# A minibinder for a Nocardioides methyltransferase domain

Our target comes from a Nocardioides methyltransferase domain-containing protein: LCHGVLEVVDDPAAALATIASVLRPGGVLSLLVAQRHAAVVARAMAGHFHQARAMLDDPEAGGRPGRRFTREELTGLLVAAGLEPTAVHAVRVFADLVPGSLLDLEPGATSALVELEQAVAERPEYLPLATQVHVLAKR

We start from this 90-residue minibinder: SSERVEALFRFIPLLALLIEEPESEEELRRVLRDFRREVEEFARREGLKVTFIEIPLKDGSVFVMILVFDEEGELVGINLLIIRRKRRRQ

Predicted structure:
């Protein structure tokens, strides 16, 4: 199992097919992965315009291991593997944009940020800004 | 039941949200240890057992697979995430 998982990490479709085969019926898959749109924004904000442009259509562009996904790509891969998406959450919509020093200035700021993150987690208009996307799916 | 597994899997992104991205290998090991401890404690309270598989990536990040088993030893859940290591600025 561990050997097979390692070999399919570079191939998301194969990895998901393996996962579907080893989960019991009704078993739950949870994915927390990098979201590509937010990565494009981050590269552009850093002044790396050519890199940001390359990332628009290439899930492996950007020079870091691990793919960056859109919701549509991830959902499509899950469905193709026979896994039913049941929830999608935006994660770190604001957390990577807020300077840590601002959070240190005010008691309760971190808790308020977490509450705001939770409030937007299922709002689709914020998902493209989220550094990560979280998906639950069932076999 | 899937209810307990889903509760665990809704907890994980919240826990991950509170983690500052580690800048050093030492910080990464601490983050992984603390993350693992929190997940294991939550799972224990729900009567679930978890196994962690951690695979280092070239950029210093870690791919984490969490396997979730029920009381009968059945594989009832799998969670995949990457804990990113913060790159030096510039």
């Amino acid at each position: 199992l561990c050997h097979g998982v390692l070999e399919v990490v570079d191939d998301p479709a194969a990895a998901l097919a393996t996962i579907a085969s080893v989960l019991r019926p009704g078993g739950v898959l949870s994915l927390l992965v990098a979201q590509r749109h937010a990565a494009v924004v981050a590269r552009a904000m850093a002044g790396h315009f050519h890199q940001a442009r390359a990332m628009l259509d290439d899930p492996e562009a950007g020079g870091r291991p691990g793919r960056r996904f859109t919701r549509e790509e991830l959902t499509g891969l899950l469905v193709a593997a026979g896994l039913e998406p049941t929830a999608v959450h935006a994660v770190r919509v604001f957390a990577d944009l807020v300077p840590g020093s601002l959070l240190d200035l005010e008691p309760g700021a971190t808790s308020a940020l977490v509450e705001l993150e939770q409030a937007v987690a299922e709002r689709p208009e914020y998902l493209p800004l989220a550094t990560q996307v979280h998906v639950l799916a069932k076999r | 039941s899937s209810e307990r597994v889903e509760a665990l899997f809704r907890f994980i992104p919240l826990l991950a949200l509170l983690i500052e991205e580690p800048e050093s290998e030492e910080e990464l090991r601490r983050v992984l240890r603390d993350f693992r401890r929190e997940v294991e404690e939550f799972a224990r309270r729900e009567g679930l057992k978890v196994t962690f598989i951690e695979i280092p990536l070239k950029d210093g990040s870690v791919f984490v697979m969490i396997l979730v088993f029920d009381e009968e030893g059945e594989l009832v859940g799998i969670n995949l995430l990457i804990i990113r290591r913060k790159r030096r600025r510039q």

All the structures and outcomes we discuss are computed, and none is measured in an experiment.

At the site, the binder's third strand pairs with the target's strand at Val28, Ser30 and Leu32. Its first helix lies across target Val28, His134 and Leu136 and reaches target Arg92, while its loops approach target Arg64. I always flag target residues, so any others are the binder's. Each step modifies the parent, meaning the best design so far, and is compared with it.

## The first helix and the pairing strand

We begin with Leu17 to Asp and Ile78 to Leu. Leu17 rests against target Arg92, Val114 and Glu117, and Ile78 against target Ile19, Leu23 and Leu29. Predicted binding is about the same, so the parent stays. Asp17 trades some packing for a salt bridge to target Arg92, perhaps an even exchange, while Leu78 remains hydrophobic and preserves the strand pairing.

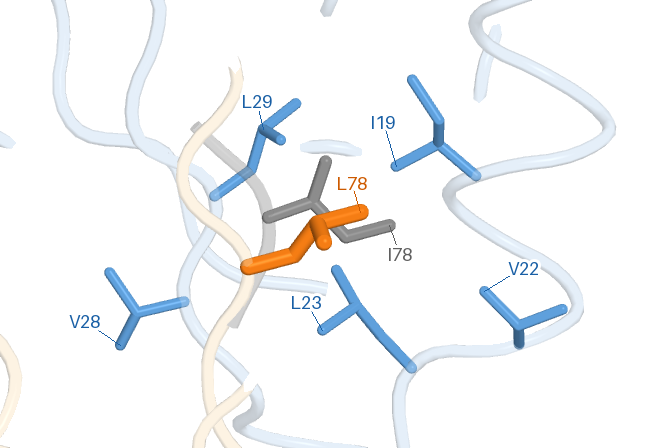
Ile78 to Leu, with the old side chain gray, the new one orange, and target residues including Ile19, Leu23 and Leu29 blue. Dashes in these pictures mark polar contacts in a single prediction; the discussion ignores those that don't recur across predictions.

Next come Glu6 to Asp, Leu17 to Gln, Val76 to Ile and Leu80 to Phe. In order, the old residues contact target Lys138, Arg92, Arg24 and Leu31. Computed binding goes down. The shorter Asp6 loses a salt bridge, and Gln17 loses its packing. Phe80 gains hydrophobic neighbours but gives up a backbone hydrogen bond to target Leu32, so extra packing may not repay disturbed pairing.

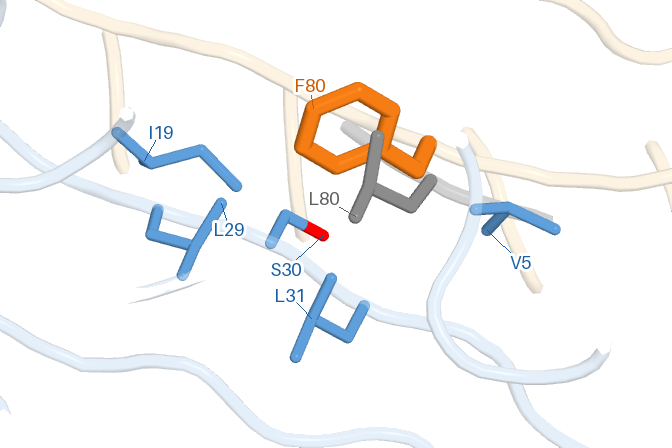
Leu80 to Phe among target Val5, Ile19, Leu29 and Leu31.

Now take Leu17 to Tyr, Leu18 to Val, Leu80 to Gly and Arg84 to Lys. Both helix leucines lie near target Val114, Leu80 pairs with target Ser30 and Leu32, and Arg84 hydrogen-bonds to the backbone of target Pro65. Predicted binding is weaker. Tyr17 adds a hydrogen bond to target Glu117, but the other positions lose contacts. Flexible glycine is a poor strand former, which may explain why pairing at Gly80 disappears.

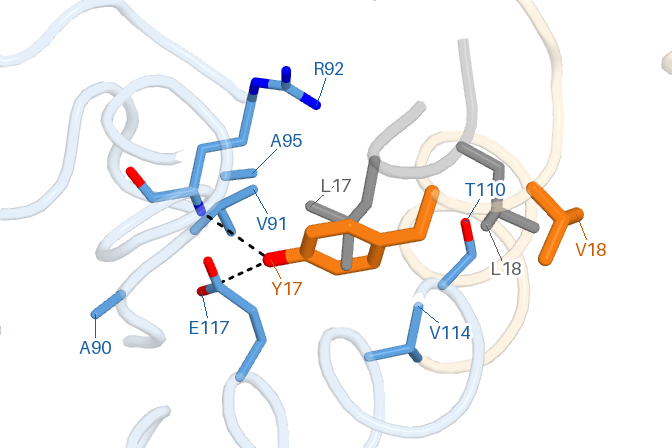
Leu17 to Tyr and Leu18 to Val beside target Arg92, Thr110, Val114 and Glu117.

This step combines Phe9 to Glu, Leu57 to Phe, Met65 to Arg and Ile78 to Leu. Phe9 covers target Val28, Ser30 and Leu136, and the others touch target Pro65, Val5 and Leu29, respectively. The set is predicted to be severely damaging, and the binder cannot be placed reliably. With Leu78 tolerated earlier, one plausible cause is the charge introduced into Phe9's largely hydrophobic seat.

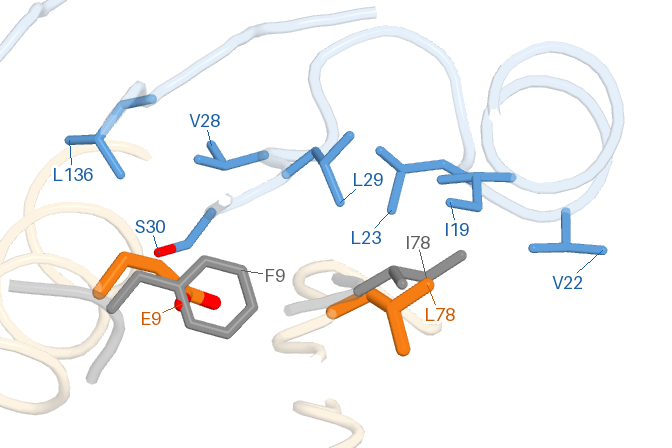
Ile78 to Leu and Phe9 to Glu, with target Ile19, Val28, Leu29 and Leu136.

What about Phe9 to Leu with Leu17 to Asp? Phe9 reaches target Leu136 and makes a backbone hydrogen bond to target His134, while Leu17 leans on target Arg92. Predicted binding weakens. Leu9 still meets target Val28 and Ser30 but loses target Leu136 and His134. Asp17 repeats its previously tolerated salt bridge, so suspicion falls on the missing aromatic ring.

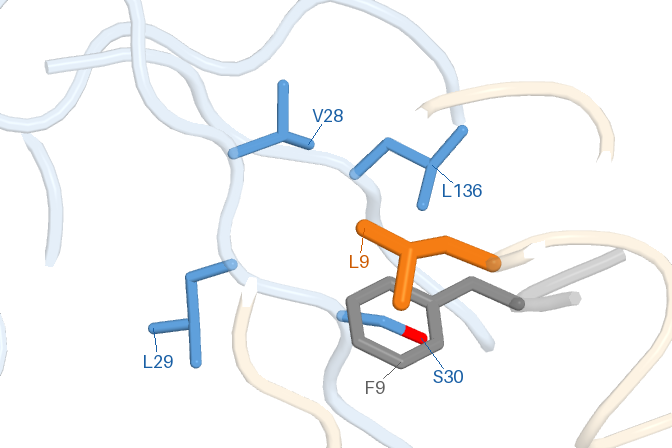
Phe9 to Leu against target Val28, Ser30 and Leu136.

Consider Arg10 to Thr, Ile78 to Asn, Asn79 to Ser and Leu80 to Lys. Arg10 hydrogen-bonds to target His89, and the strand residues run along target Leu29, Ser30 and Leu31. Computed binding drops steeply, leaving no trustworthy arrangement to inspect. Polar side chains at 78 and 80 probably suit this hydrophobic surface poorly, since they would shed water without finding good partners.

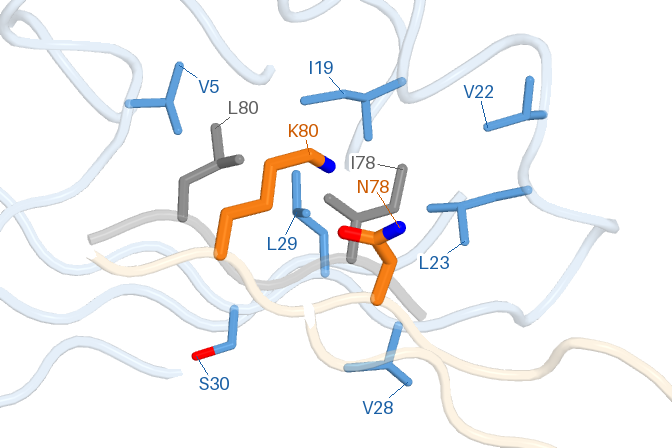
Ile78 to Asn and Leu80 to Lys, with target Val5, Ile19, Leu23 and Leu29.

Then we have Ala16 to Met and Asn79 to Arg. Ala16 grazes target Leu32 and Arg92, and Asn79 hydrogen-bonds to target Ser30. Predicted binding is much weaker. Met16 finds target Leu1 and Arg79 keeps the hydrogen bond, but neighbouring Leu80 loses its backbone bond to target Ser30. The added bulk may disturb the pairing, though we cannot separate the two substitutions.

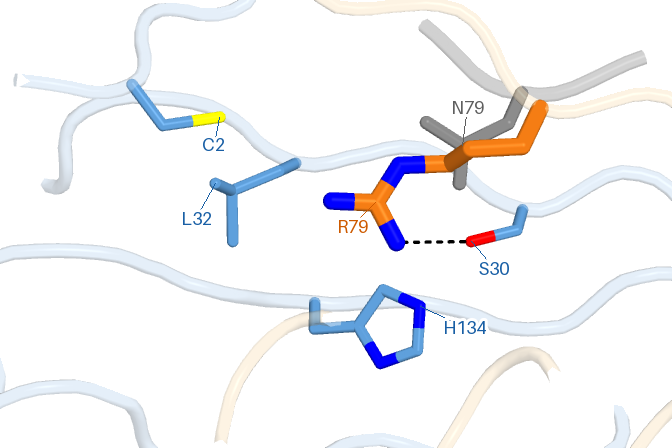
Asn79 to Arg near target Cys2, Ser30, Leu32 and His134.

## The strand's flanks and the loops

Here the substitutions are Leu67 to Trp, Glu74 to Asn, Val76 to Phe and Leu81 to Ile. Leu67 brushes target Leu1, Glu74 and Val76 sit by target Arg24, and Leu81 touches target Leu32. The combination is predicted to be tolerated, without a gain. Asn74 settles against target Arg24, Phe76 adds target Gly27, and Trp67 finds no lasting partner. This edge seems to have room to spare.

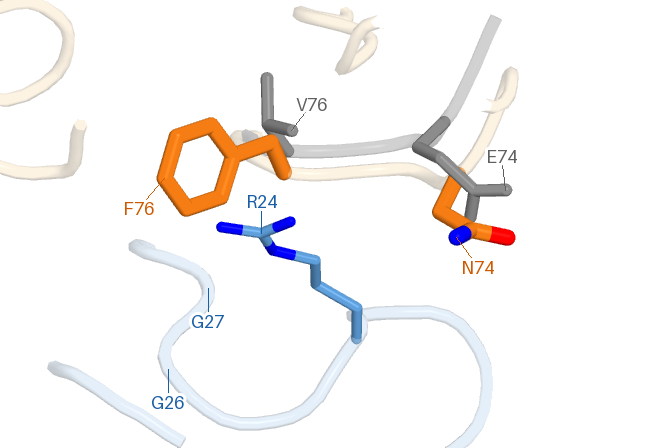
Val76 to Phe and Glu74 to Asn beside target Arg24, Gly26 and Gly27.

Still on the starting design, we see Glu6 to Asp, Phe9 to Lys, Asp59 to Met and Arg87 to Lys. Glu6 and Asp59 form salt bridges with target Lys138 and Arg64, respectively. Phe9 covers target Val28, and Arg87 skims target Arg64. Computed binding falls sharply, and no dependable complex emerges. A charge at position 9 is again a suspect, although disrupted salt bridges could contribute.

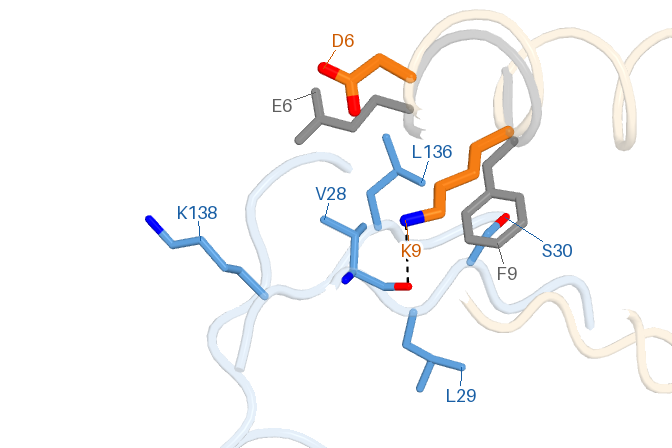
Phe9 to Lys and Glu6 to Asp, with target Val28, Leu136 and Lys138.

## Around the target's N-terminal segment

Our next pair is Leu57 to Gln and Ile82 to Arg. Leu57 touches target Pro65, while Ile82 only skirts target Leu32, Gly66 and Gln132. Predicted binding is stronger, and this becomes the parent. Gln57 leaves the interface. Arg82 forms a salt bridge with target Glu7, hydrogen-bonds to target His3 and Gly4, and lies along target Val5 and Val8. Engaging that segment may help, but neither substitution is tested alone.

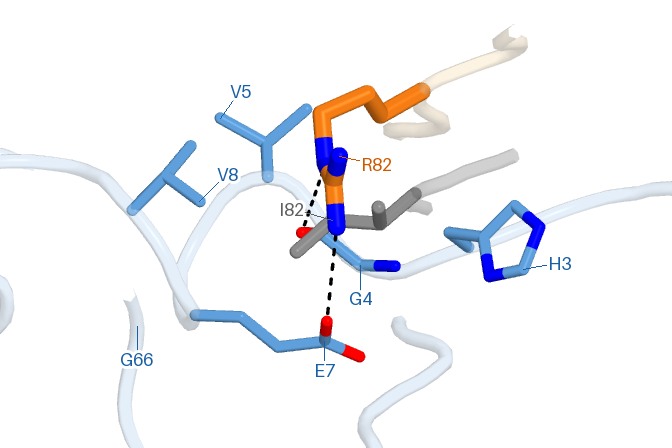
Ile82 to Arg with target His3, Gly4, Val5, Glu7 and Val8.

On this parent come Leu18 to Gln and Ile66 to Thr. Leu18 touches target Val114, and Ile66 has no regular target partner. Computed binding hardly moves. Gln18 keeps the same contact and Thr66 stays out of the interface, suggesting that neither position has to be hydrophobic.

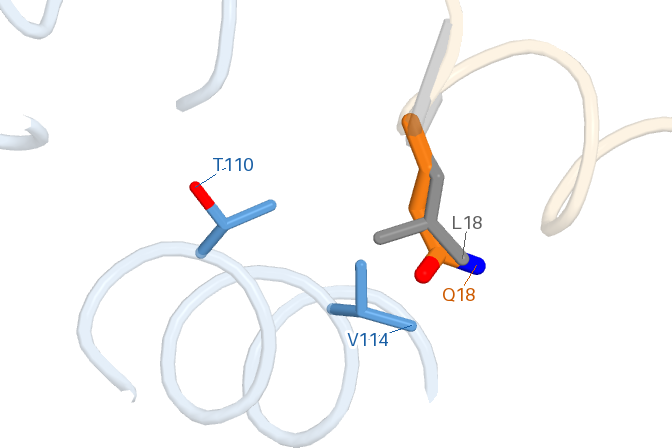
Leu18 to Gln beside target Thr110 and Val114.

The following step makes Glu6 to Pro, Glu21 to Lys, Leu75 to Ile and Arg82 to Lys. The old residues contact target Val28, His3, Val22 and Glu7, respectively. Predicted binding holds about level. The binder shifts, and Lys82 lets go of the target's N-terminal segment. New contacts, including Ile53 with target Cys2 and Ile55 with target Leu6, may compensate.

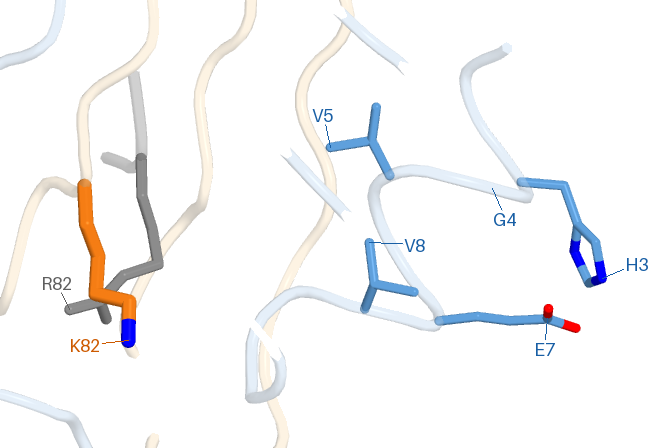
Arg82 to Lys near target His3, Val5 and Glu7.

Now consider Phe35 to Arg, Leu80 to Phe, Arg84 to Leu and Arg87 to Glu. Phe35 touches target Leu1 and Cys2, Leu80 target Val5 and Leu31, and the arginines target His3 and Arg64, respectively. Computed binding goes down a long way. Phe80 again gains neighbours, but the other three positions disengage. Those losses, the larger ring, or both may be responsible.

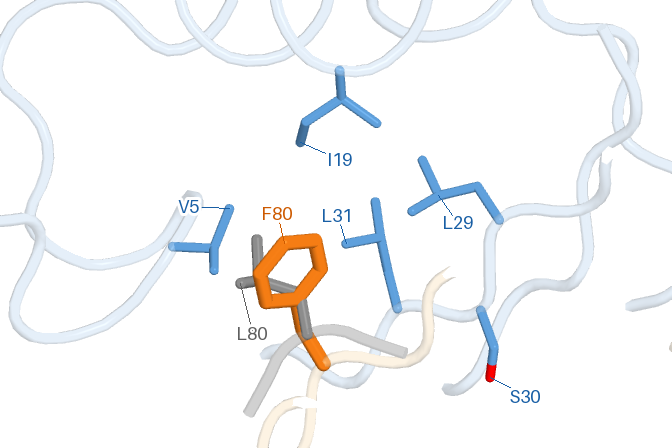
Leu80 to Phe facing target Val5, Ile19, Leu29 and Leu31.

Next are Glu20 to Ala, Asn79 to Ala, Arg82 to Glu and Arg84 to Tyr. Glu20 grazes target Leu1, Asn79 hydrogen-bonds to target Ser30, and both arginines engage target His3. These substitutions are predicted to be tolerated. In a shifted complex, Ala79 and Tyr84 lose their hydrogen bonds, Ala20 meets target Arg92, and Glu82 bonds to target Leu32, Ala34 and Gln132. Position 82 apparently has alternative partners.

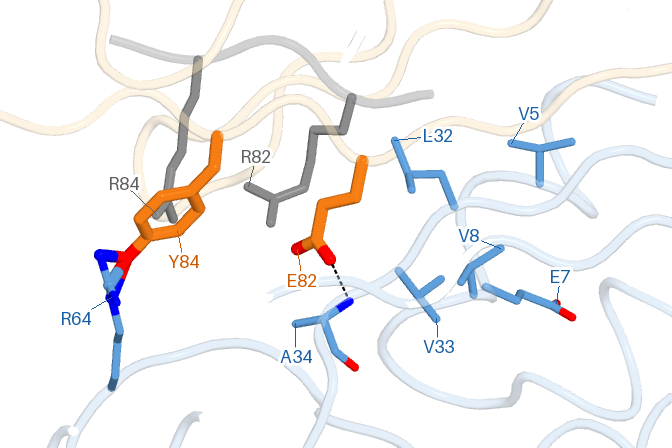
Arg82 to Glu and Arg84 to Tyr, with target Glu7, Leu32, Ala34 and Arg64.

Val31 to Thr and Leu81 to Met now accompany two reversions, Gln57 to Leu and Arg82 to Ile. Val31, Leu81 and Arg82 touch the target's N-terminal segment, while Gln57 has no stable contact. Predicted binding is essentially unchanged, and the parent stays. The binder shifts, Leu57 regains target Pro65, and Met81 meets target Leu32. Any advantage of Arg82 therefore seems to depend on its surroundings.

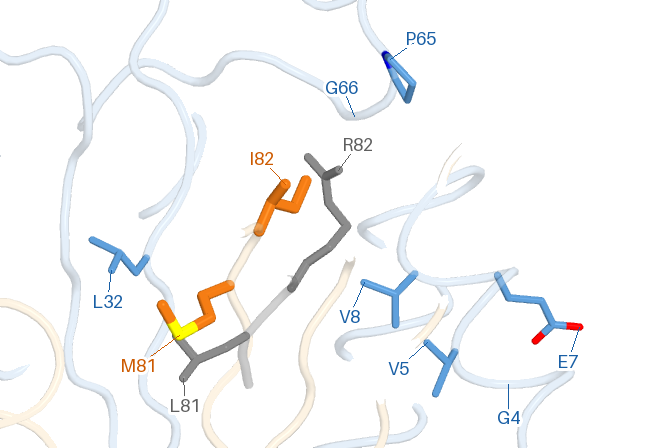
Arg82 to Ile and Leu81 to Met among target Val5, Glu7, Leu32 and Pro65.

## The second strand and the rim

We turn to Phe63 to Gly, Met65 to Glu, Phe69 to Tyr and Leu81 to Met. Phe63 lies against target Val5, Val8 and Val9, and Leu81 against target Cys2. Met65 and Phe69 lack persistent target contacts. Computed binding goes up, and all four substitutions enter the parent. Glu65 hydrogen-bonds to the backbone of target Gly4, Met81 meets target Leu32, and the helix regains contacts with target His134, Arg92 and Val114. Better overall seating may outweigh the lost ring, but no single substitution can claim the gain.

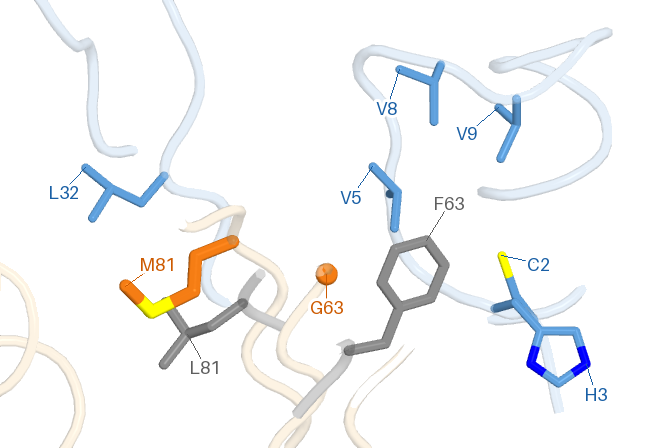
Leu81 to Met and Phe63 to Gly, with target Cys2, Val5, Val8, Val9 and Leu32.

From there we take Ala16 to Arg, Asp59 to Tyr, Asn79 to Val and Arg82 to Tyr. Ala16 lightly contacts target Leu32, and the others engage target Pro65, Ser30 and Glu7, respectively. Predicted binding is far weaker. Arg16 and Tyr82 find new partners, but the salt bridge to target Glu7 and position 79's hydrogen bond vanish. Phe9 and Arg10 also lose contacts, so a less well seated helix may be the cost.

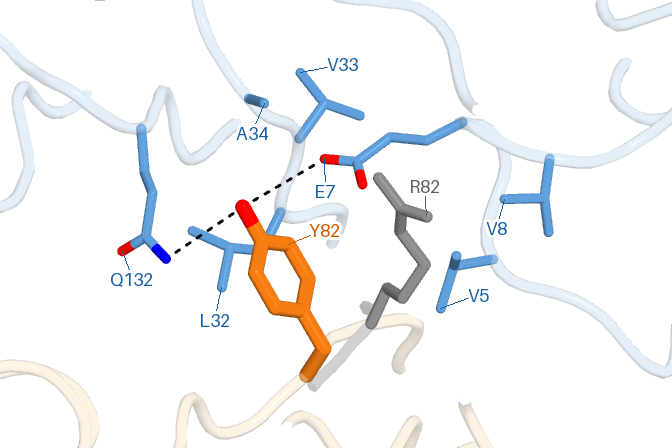
Arg82 to Tyr beside target Glu7, Leu32, Val33 and Gln132.

Another step brings Glu6 to Val, Ala16 to Lys, Leu75 to Val and Lys86 to His. Glu6 touches target Val28, Ala16 brushes target Leu32, Leu75 meets target Val22, and Lys86 has no settled partner. Computed binding stays about where it is. Both valines preserve the existing contacts, which may explain the tolerance. Lys16 adds a hydrogen bond to target Gln132 without evident net benefit.

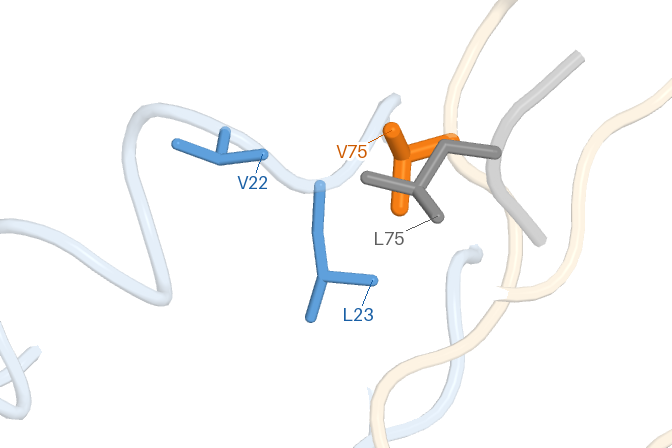
Leu75 to Val next to target Val22 and Leu23.

Now take Gln57 to Asn and Arg87 to Glu. Gln57 skims target Val5 and Val8, while Arg87 sits near the like charges of target Arg43 and Arg64. The pair is predicted to be neutral, and the parent stays. Glu87 forms a salt bridge with target Arg64, so the contacts alone do not explain the tie. A bridge on a flexible tail may simply be worth little.

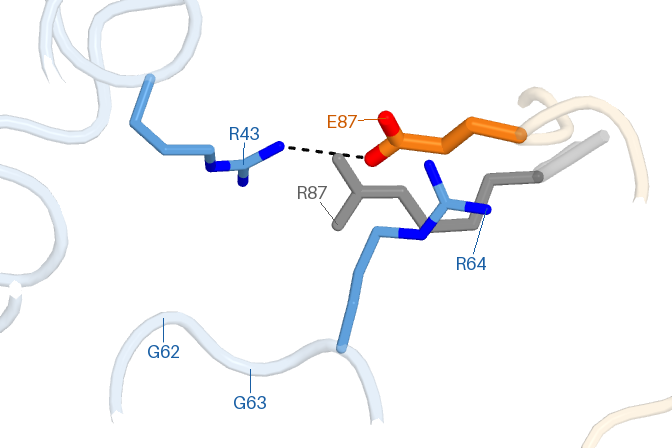
Arg87 to Glu near target Arg43 and Arg64.

## The interface as a whole

The best design by predicted binding carries Leu57 to Gln, Phe63 to Gly, Met65 to Glu, Phe69 to Tyr, Leu81 to Met and Ile82 to Arg.

Its sequence is: SSERVEALFRFIPLLALLIEEPESEEELRRVLRDFRREVEEFARREGLKVTFIEIPQKDGSVGVEILVYDEEGELVGINLMRIRRKRRRQ

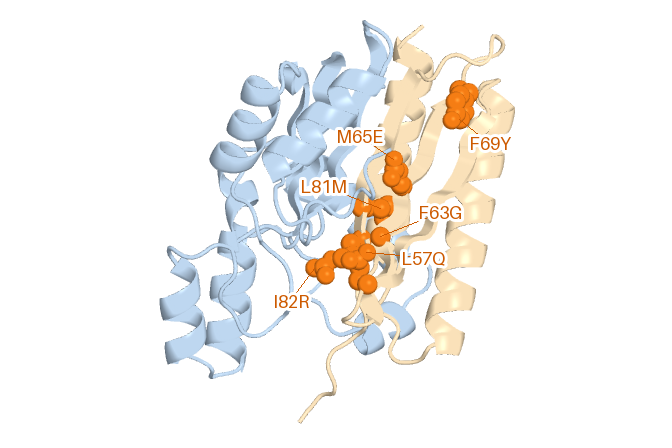
The whole final complex, with the target pale blue, the binder pale orange, and side chains that differ from the start as orange spheres.

So what does this target want? Because substitutions come in groups, the answer is an inference. The predictions favor a strand at positions 76 to 80 that pairs with target Val28, Ser30 and Leu32, with an aliphatic residue such as Ile or Leu at 78 and Leu at 80. Asn or Ala fits at 79. On the helix, they favor Phe9 over target Val28 and Leu136, with Arg10, Pro13 and Leu17 extending the contact.

Toward the target's N-terminus, the favored design uses Glu65 and Arg82 for polar contacts, although position 82 accepts several kinds of side chain. Positions 18, 75 and 76 also allow some variety.

The predictions argue against charge or a smaller side chain at 9, polar residues at 78 and 80, and Gly or Phe at 80. They also suggest caution with Arg, Val or Ser at 79. Above all, they favor keeping the paired strand and the helix seated over collecting extra contacts at the rim.